# Side-chain replacements in a minibinder against nucleoside diphosphate kinase

Target, nucleoside diphosphate kinase: MERTFIMVKPDGVERRLVGEIVRRFEQKGLRLVGMKLLWPDRELAENHYAVHRERPFFQDLVNFITGGPVVAMVWEGPNAVRLTRALIGATNPLDAAPGTIRGDFATEITTNLVHGSDSVETAEKEIALWFRPEELLR

Starting binder: MREDLKDFFKDLAFGNADRDDFQAFLAWLLKEHKGKKNREAIRVKMNETFSAIEAVKEKRREAGKKDRKKYDKRLEELKDRMEELYEELASR

Co-folded model of the target and the binder:
């Protein structure tokens, strides 16, 4: 069964939107198979952004995600990657449709509340990085 | 142009770099060029260009095989536009 990685970013946690995001995914019929609240350490953040390690803004990315607690999640269901991205909405909040998470709650282009994996391949890598196998349901 | 950024602009258009990556790049770029008169204009234009990239990538994802070629051409143009905007700010 297809799985995707979802992360409520520090701005989404600060705005207390974790419950609403979970509600929307459950309402769509997706199965929650892993969830944890954590403050990412530097090693985790660096590995998450490893493709940017040699880029001049790498430390800005690492600093952003380590700046506050996040909620990491794994959701399961048919077409989970595509469905969760549809529920999240366009990455530019001003273009995100009403009824999507970003369309309903985001007002600034730099704050978009939540990350969802963009492909099955990316989801597999992000899940393996952020979760141990025993933290996930079967 | 810097090779690390040239590669990043390819990632924006054709790879997996997302809006968080773009916003981190933009914040770094604007910080490095405090005091430039065109700073705000470049910020606006780069945001518009990235939003166009996002929109074309979405249309490409939905497209059939023949239509993908025209979207790839458009993505190349938008990548080149992003590079041009970077050079406009960084050069002067």
């Amino acid at each position: 069964m297809e799985r995707t990685f979802i992360m409520v970013k520090p701005d989404g946690v600060e705005r207390r939107l974790v419950g609403e995001i979970v509600r929307r995914f459950e309402q769509k019929g997706l199965r929650l198979v892993g969830m944890k609240l954590l403050w990412p350490d530097r090693e985790l953040a660096e590995n998450h952004y490893a493709v940017h390690r040699e880029r001049p803004f790498f430390q800005d990315l690492v600093n952003f995600i380590t700046g506050g607690p996040v909620v990491a999640m794994v959701w399961e269901g048919p077409n989970a990657v595509r469905l969760t991205r549809a529920l999240i909405g366009a990455t530019n909040p001003l273009d995100a449709a009403p009824g999507t998470i970003r369309g309903d709650f985001a007002t600034e282009i730099t704050t978009n509340l939540v990350h969802g994996s963009d492909s099955v391949e990316t989801a597999e890598k992000e899940i393996a990085l952020w979760f141990r196998p025993e933290e996930l349901l079967r | 142009m810097r090779e690390d950024l040239k590669d990043f602009f390819k990632d924006l258009a054709f790879g997996n770099a997302d809006r968080d990556d773009f916003q981190a790049f933009l914040a770094w770029l604007l910080k490095e060029h405090k005091g430039k008169k065109n700073r705000e204009a470049i910020r606006v234009k780069m945001n518009e260009t990235f939003s166009a990239i996002e929109a074309v990538k979405e249309k490409r994802r939905e497209a059939g095989k023949k239509d993908r070629k025209k979207y790839d051409k458009r993505l190349e143009e938008l990548k080149d536009r992003m590079e041009e905007l970077y050079e406009e700010l960084a050069s002067r």

All structures and binding effects described here are computed predictions, not experimental measurements.

## The target's H52–D60 stretch and K9

The first mutant, F8D, is predicted to be a greatly impaired binder. In the starting design, our initial reference, the phenylalanine on binder helix 1 lies against target H52, R55 and F57. With aspartate, the complex cannot be modelled reliably. A carboxylate might seem a good partner for R55, but this site apparently needs nonpolar surface.

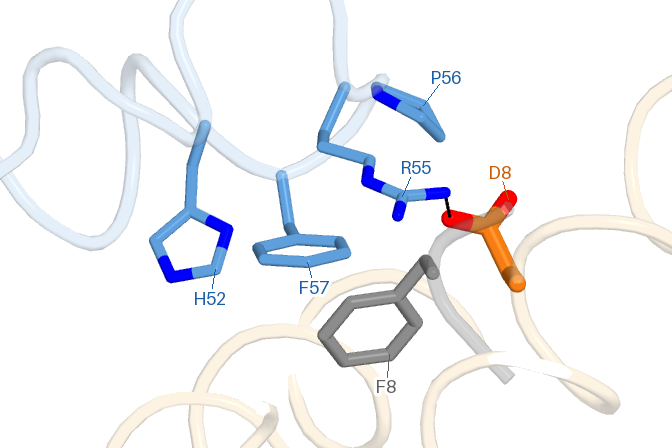
F8D beside target H52, R55, P56 and F57, with the old side chain gray, the new one orange and target residues blue. In every panel, a dashed line is a polar contact in that particular model; the text follows the consensus of the predictions, so the two can differ.

The binder bearing F25E is expected to engage the target far less tightly than the reference. F25, on helix 2, also rests against target F57, and the mutant finds no convincing docked position. Glutamate probably costs an aromatic contact while pushing charge into a hydrophobic cluster.

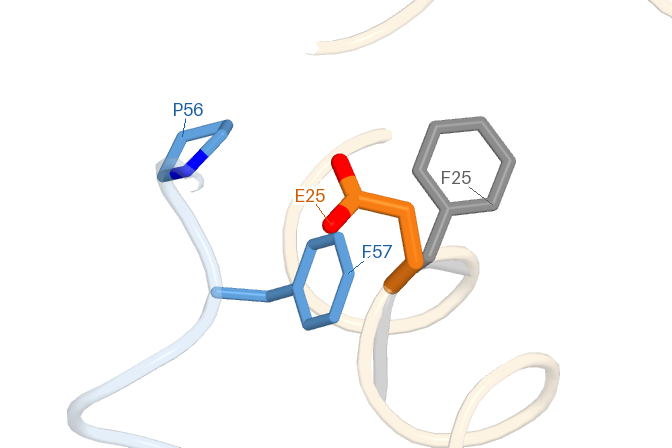
F25E near target P56 and F57, with the mutant laid onto the reference pose.

K31R classifies as affinity-enhancing in the model and becomes the reference. Lysine and arginine both reach from helix 2 to form a salt bridge with target D60, while binder D7 loses its bridge to target R55. The contacts alone don't explain the gain, though arginine's broad guanidinium group may meet the carboxylate with better geometry.

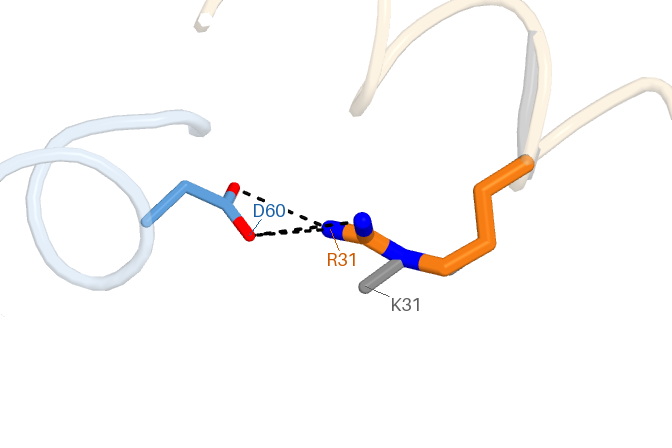
K31R and target D60.

For D20K, the predicted effect on binding is strongly unfavorable. The aspartate on helix 2 pairs with target K9, whereas lysine only grazes target K9, Y49, L61 and N112. Trading an ion pair for two neighboring positive charges is the likely cause.

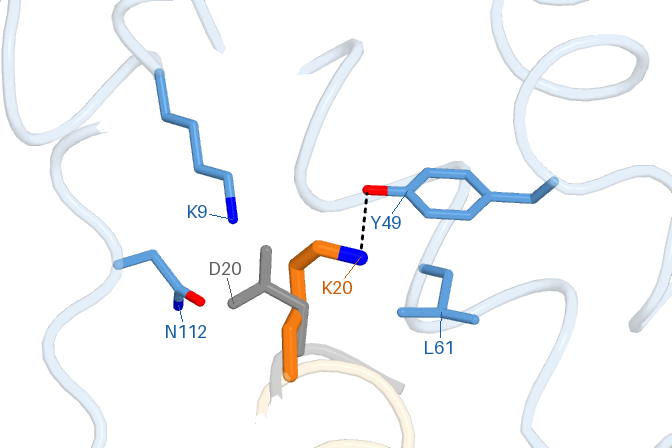
D20K among target K9, Y49, L61 and N112.

The verdict on W28K/R31N/E54S is a severe predicted impairment. In the reference, binder W28 covers target P56 and F57, R31 pairs with target D60, and E54, on helix 3, hydrogen-bonds to target T91. The mutant has no dependable binding mode, and with three simultaneous replacements we cannot apportion the damage.

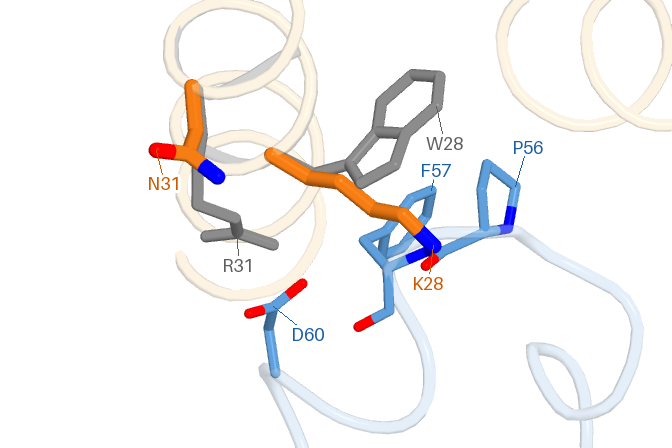
The W28K and R31N replacements near target P56, F57 and D60, laid onto the reference pose.

W28N alone is also expected to bind far less tightly than the reference. Again the model cannot settle on a complex, so replacing the tryptophan is damaging enough by itself. Its indole offers a broad face to the rings of target P56 and F57, which presumably neither a small amide nor a flexible lysine can supply.

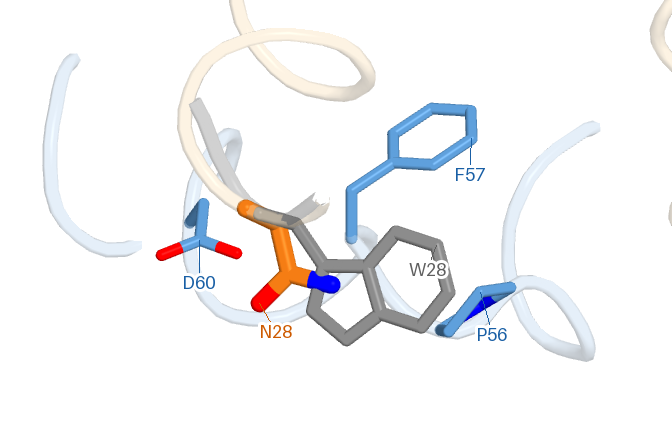
W28N near target P56, F57 and D60, laid onto the reference pose.

D11P/N16E/F25G is classed as strongly affinity-reducing in the prediction. Binder D11 gives up its salt bridge to target R55, leaving proline merely leaning on that residue. Loop position 16 exchanges glancing contact with target D118 and T122 for an equally faint one with V51, and G25 hardly reaches target F57.

Binder S51 and E54 settle against target N92 and T91, but R2 and L5 leave target P56, and F8 leaves R55. Proline and glycine both tend to destabilize helices, so the fold may suffer too, though no single replacement can be blamed.

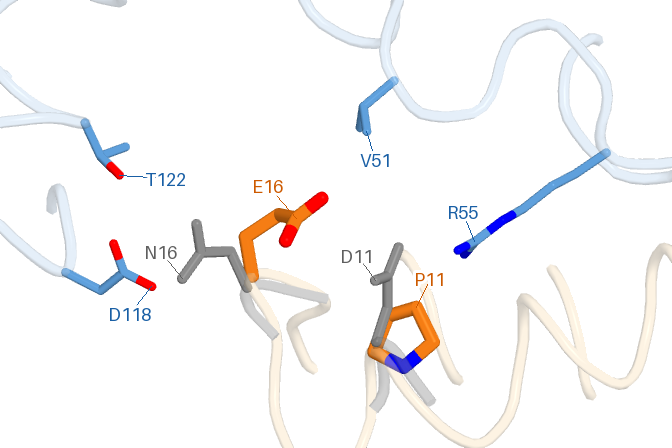
The D11P and N16E replacements with target V51, R55, D118 and T122.

## Target T91 and N92, and the D60 salt bridge

The computed call on N16M/F25I/S51D is strongly unfavorable. In the reference, binder N16 is peripheral, F25 meets target F57, and S51 on helix 3 hydrogen-bonds to target N92. The mutant yields no trustworthy complex in which to follow these contacts. Isoleucine may be a poor substitute for the ring, or aspartate for the hydroxyl, but their effects are not separated here.

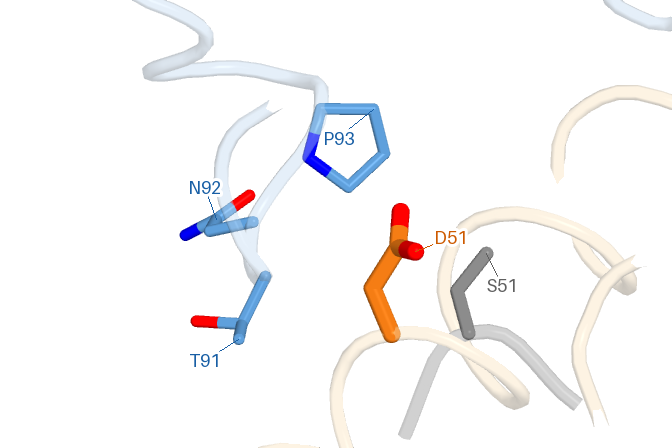
The S51D replacement beside target T91, N92 and P93.

R31S comes out as an impaired binder in the model. Arginine spans the gap to target D60, while serine makes no lasting contact with the target. Together with K31R, this suggests that the position needs both reach and positive charge.

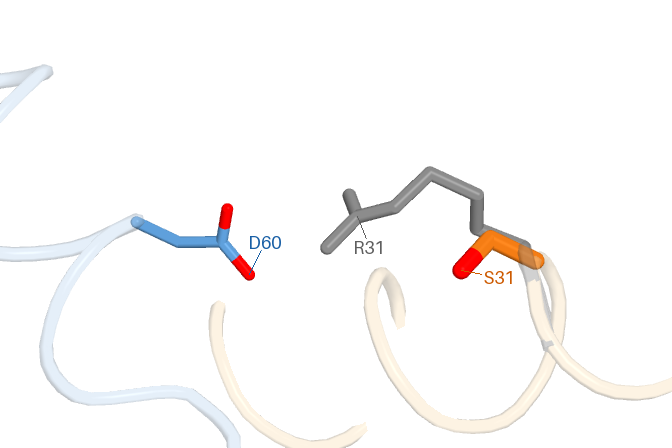
R31S and target D60.

The binder bearing E54K is predicted to hold the target less tightly than the reference. Glutamate hydrogen-bonds to target T91, but lysine finds no stable partner. An ammonium group can only donate hydrogen bonds, so this site probably wants an acceptor.

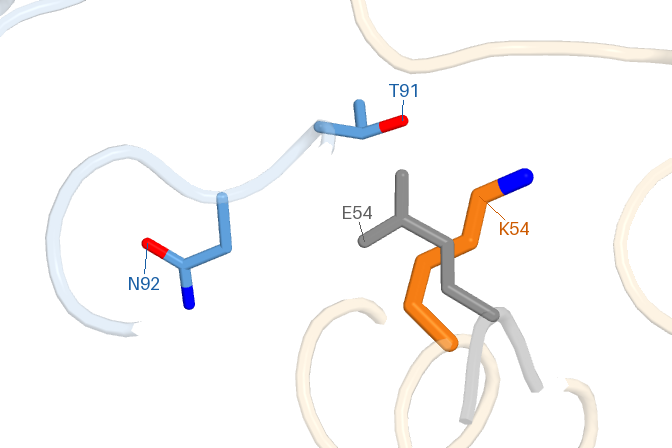
E54K beside target T91 and N92.

E54D is computed to be affinity-neutral, and the reference keeps glutamate. Aspartate preserves the hydrogen bond to target T91 and nestles against it, suggesting that the carboxylate matters more than its reach. Binder D7 also regains target R55, and binder R19 adds a hydrogen bond to the backbone of target I109 and contact with T110, all without net benefit.

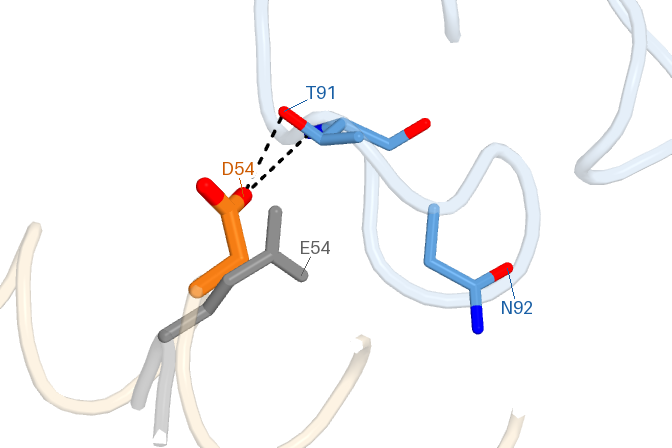
E54D beside target T91 and N92.

## Helix 1 against target R55 and F57

For F8H, the predicted call is strongly unfavorable. Histidine still lies against target R55 and F57 but loses H52, while binder D4 picks up target P56 and binder R19 picks up I109. These modest shifts hardly account for so large a drop. The polarity of the imidazole may be responsible, as with aspartate here.

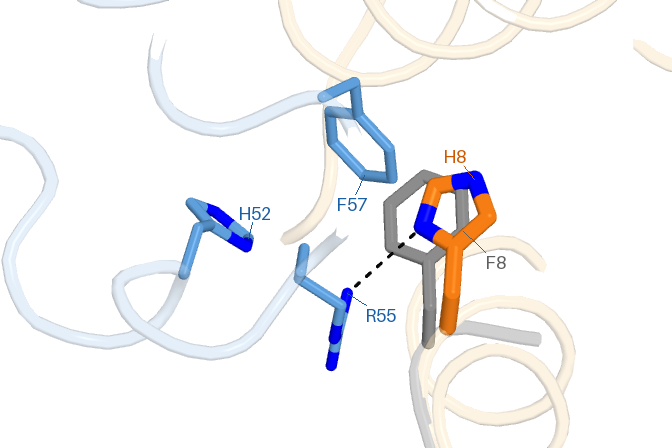
F8H with target H52, R55 and F57.

The predicted verdict on F8I is an improved binder, and it becomes the reference. Isoleucine keeps target R55 and F57 and trades H52 for P56. Binder D7 recovers its bridge to R55 and binder R19 meets target I109, while binder R2 and L5 leave P56. Since both histidine and isoleucine lose H52, with opposite outcomes, hydrophobic character seems to matter more than that contact or an aromatic ring.

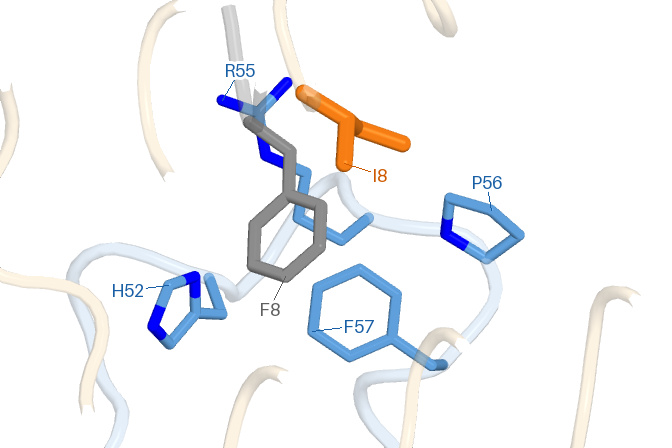
F8I with target H52, R55, P56 and F57.

## Helix 2 across the target surface

The binder bearing R19L is expected to engage less tightly than the reference. Arginine touches target T91 and I109 and hydrogen-bonds to T91. Leucine retains both surfaces and adds target N112, but cannot make that bond.

Elsewhere, binder E54 loses its own bond to T91, D7 releases target R55, and I8 leaves target P56. Binder E3, L12 and D20 gain target R55, F57 and F64, respectively. The lost hydrogen bonds to T91 may outweigh these gains in this background.

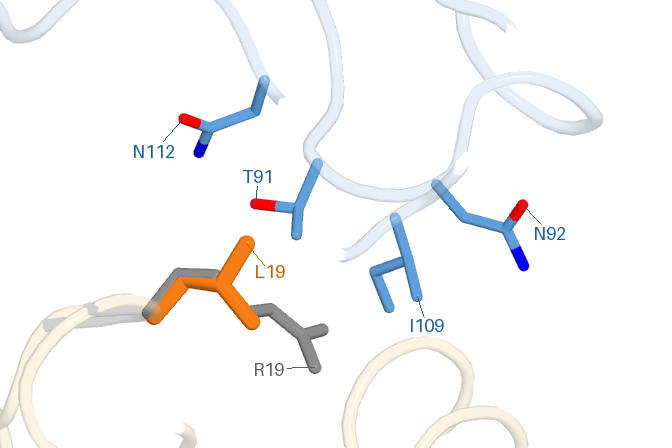
R19L with target T91, N92, I109 and N112.

A24E is modelled as strongly affinity-reducing. The alanine fits against target F57 and L61, and with glutamate no credible complex emerges. There is probably little room here, and burying a carboxylate between hydrophobic residues would be costly in any case.

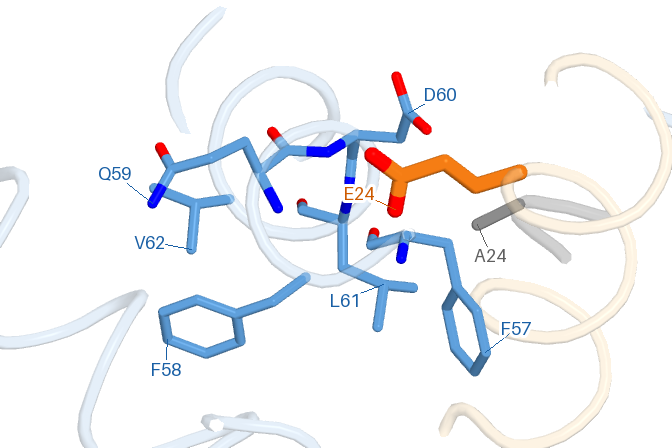
A24E against target F57 through V62, laid onto the reference pose.

The predicted effect of Q23L is strongly unfavorable. Glutamine lies along target I109 and T110. Leucine shifts to T110 and N112, and binder R19 loses its hydrogen bond to target T91. A branched, nonpolar group may sit badly among these polar residues, though the contacts only partly explain the size of the loss.

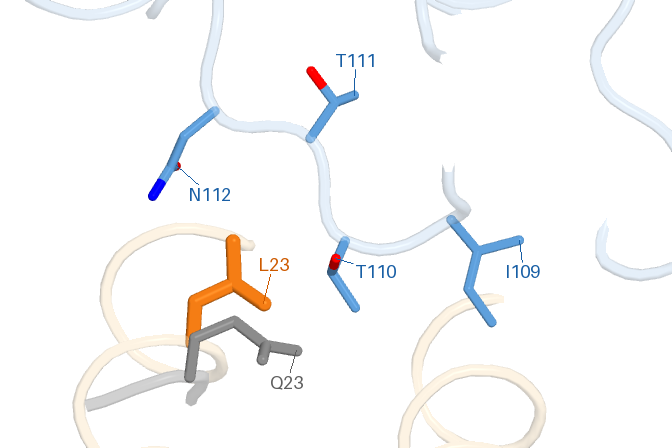
Q23L beside target I109, T110, T111 and N112.

I8F/R19L/D21E is a predicted improvement, and all three replacements pass into the reference. The restored F8 keeps target R55 and F57 but gives up P56, while L19 again exchanges the T91 hydrogen bond for contact with target N112. E21 preserves aspartate's hydrogen bond and contact with target H52 and, one methylene longer, also reaches target Y49 and L61.

Binder D4 and L5 now meet target P56, and L5 also meets F57, while binder D7 and N47 lose target R55 and I109. D21E is a tempting explanation, because R19L alone was unfavorable and I8F reverses an earlier gain. It is never tested alone, however, so the credit belongs to the combination.

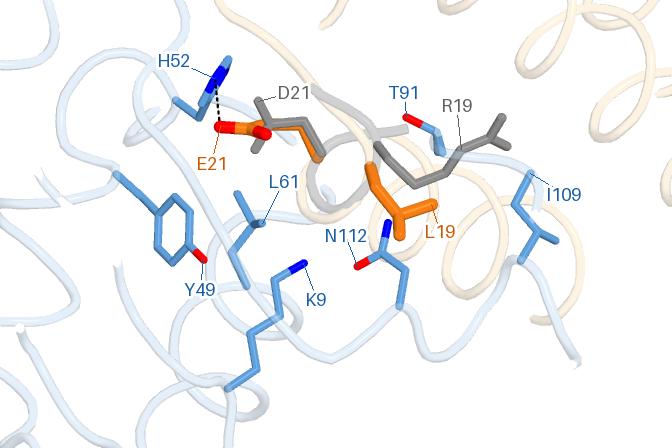
The R19L and D21E replacements with target K9, Y49, H52, L61, T91, I109 and N112.

The binder bearing Q23R is predicted to bind less tightly than this reference. Arginine keeps glutamine's contact with target T110 and adds a hydrogen bond to its backbone. Binder R2 gains target P56 and binder F50 gains T91 and I109, while binder L5 leaves F57. These mostly added contacts don't explain the decline, although desolvating the new charge could be a hidden cost.

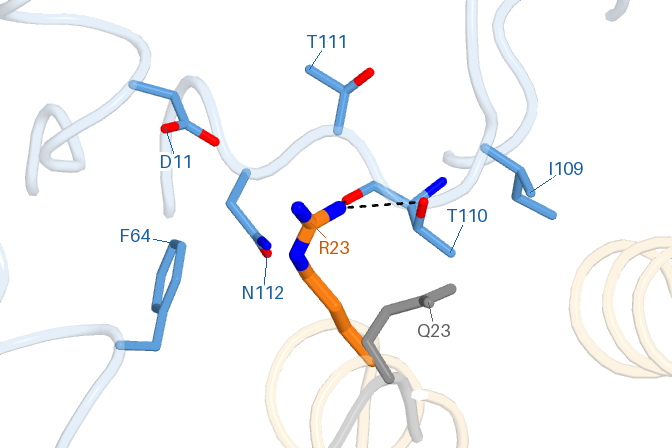
Q23R with target D11, F64, I109, T110, T111 and N112.

D20I falls in the affinity-reducing class in the model. In the reference, aspartate pairs with target K9, hydrogen-bonds to Y49 and lies against Y49 and F64. Isoleucine merely rests against K9. Binder R2 gains target P56 and binder Q23 gains F64 and a bond to the T110 backbone, while binder D4 and L5 lose P56 and F57, respectively. As with D20K, the missing carboxylate is the probable cause.

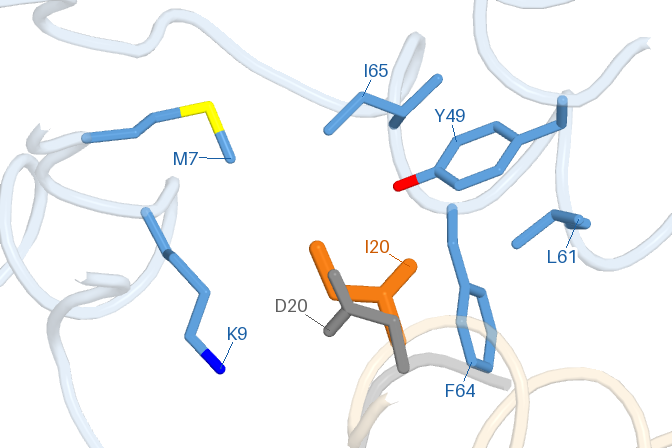
D20I among target M7, K9, Y49, L61, F64 and I65.

## The whole interface

The best design is the I8F/R19L/D21E mutant, which inherits K31R. With F8 restored, it differs from the start by R19L/D21E/K31R. It is predicted to bind far better than the starting binder, with a confidently modelled interface.

Final binder: MREDLKDFFKDLAFGNADLDEFQAFLAWLLREHKGKKNREAIRVKMNETFSAIEAVKEKRREAGKKDRKKYDKRLEELKDRMEELYEELASR

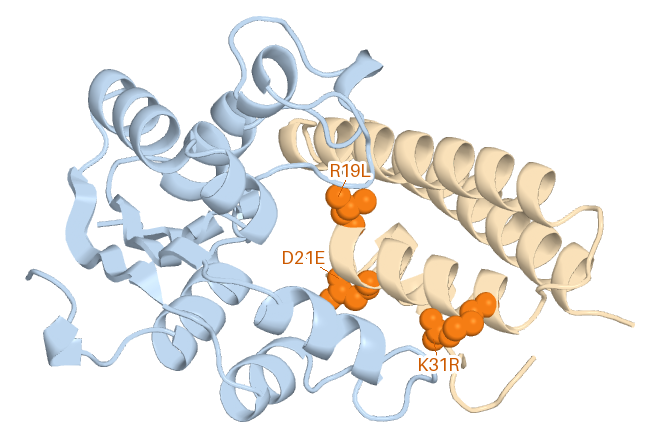
The final complex, with the target pale blue, the binder pale orange and side chains that differ from the start as orange spheres.

The predictions favor a hydrophobic cluster around target P56 and F57. Binder position 8 takes phenylalanine or isoleucine, while F25, W28 and the small A24 are best retained. Every charged or polar replacement tried at these positions fares much worse.

Around that cluster, they favor matched polar partners: aspartate at binder position 20 for target K9 and Y49, arginine at 31 for target D60, and either acidic residue at 54 for target T91. Position 23 prefers glutamine to leucine or arginine beside target T110. Glutamate at 21, against target Y49, H52 and L61, and leucine at 19, against T91, I109 and N112, are supported only together, with F8 present.

Above all, the predictions argue against putting polar groups into the F57 cluster, reversing the charges at binder positions 20 and 54, or assuming that an added contact means tighter binding.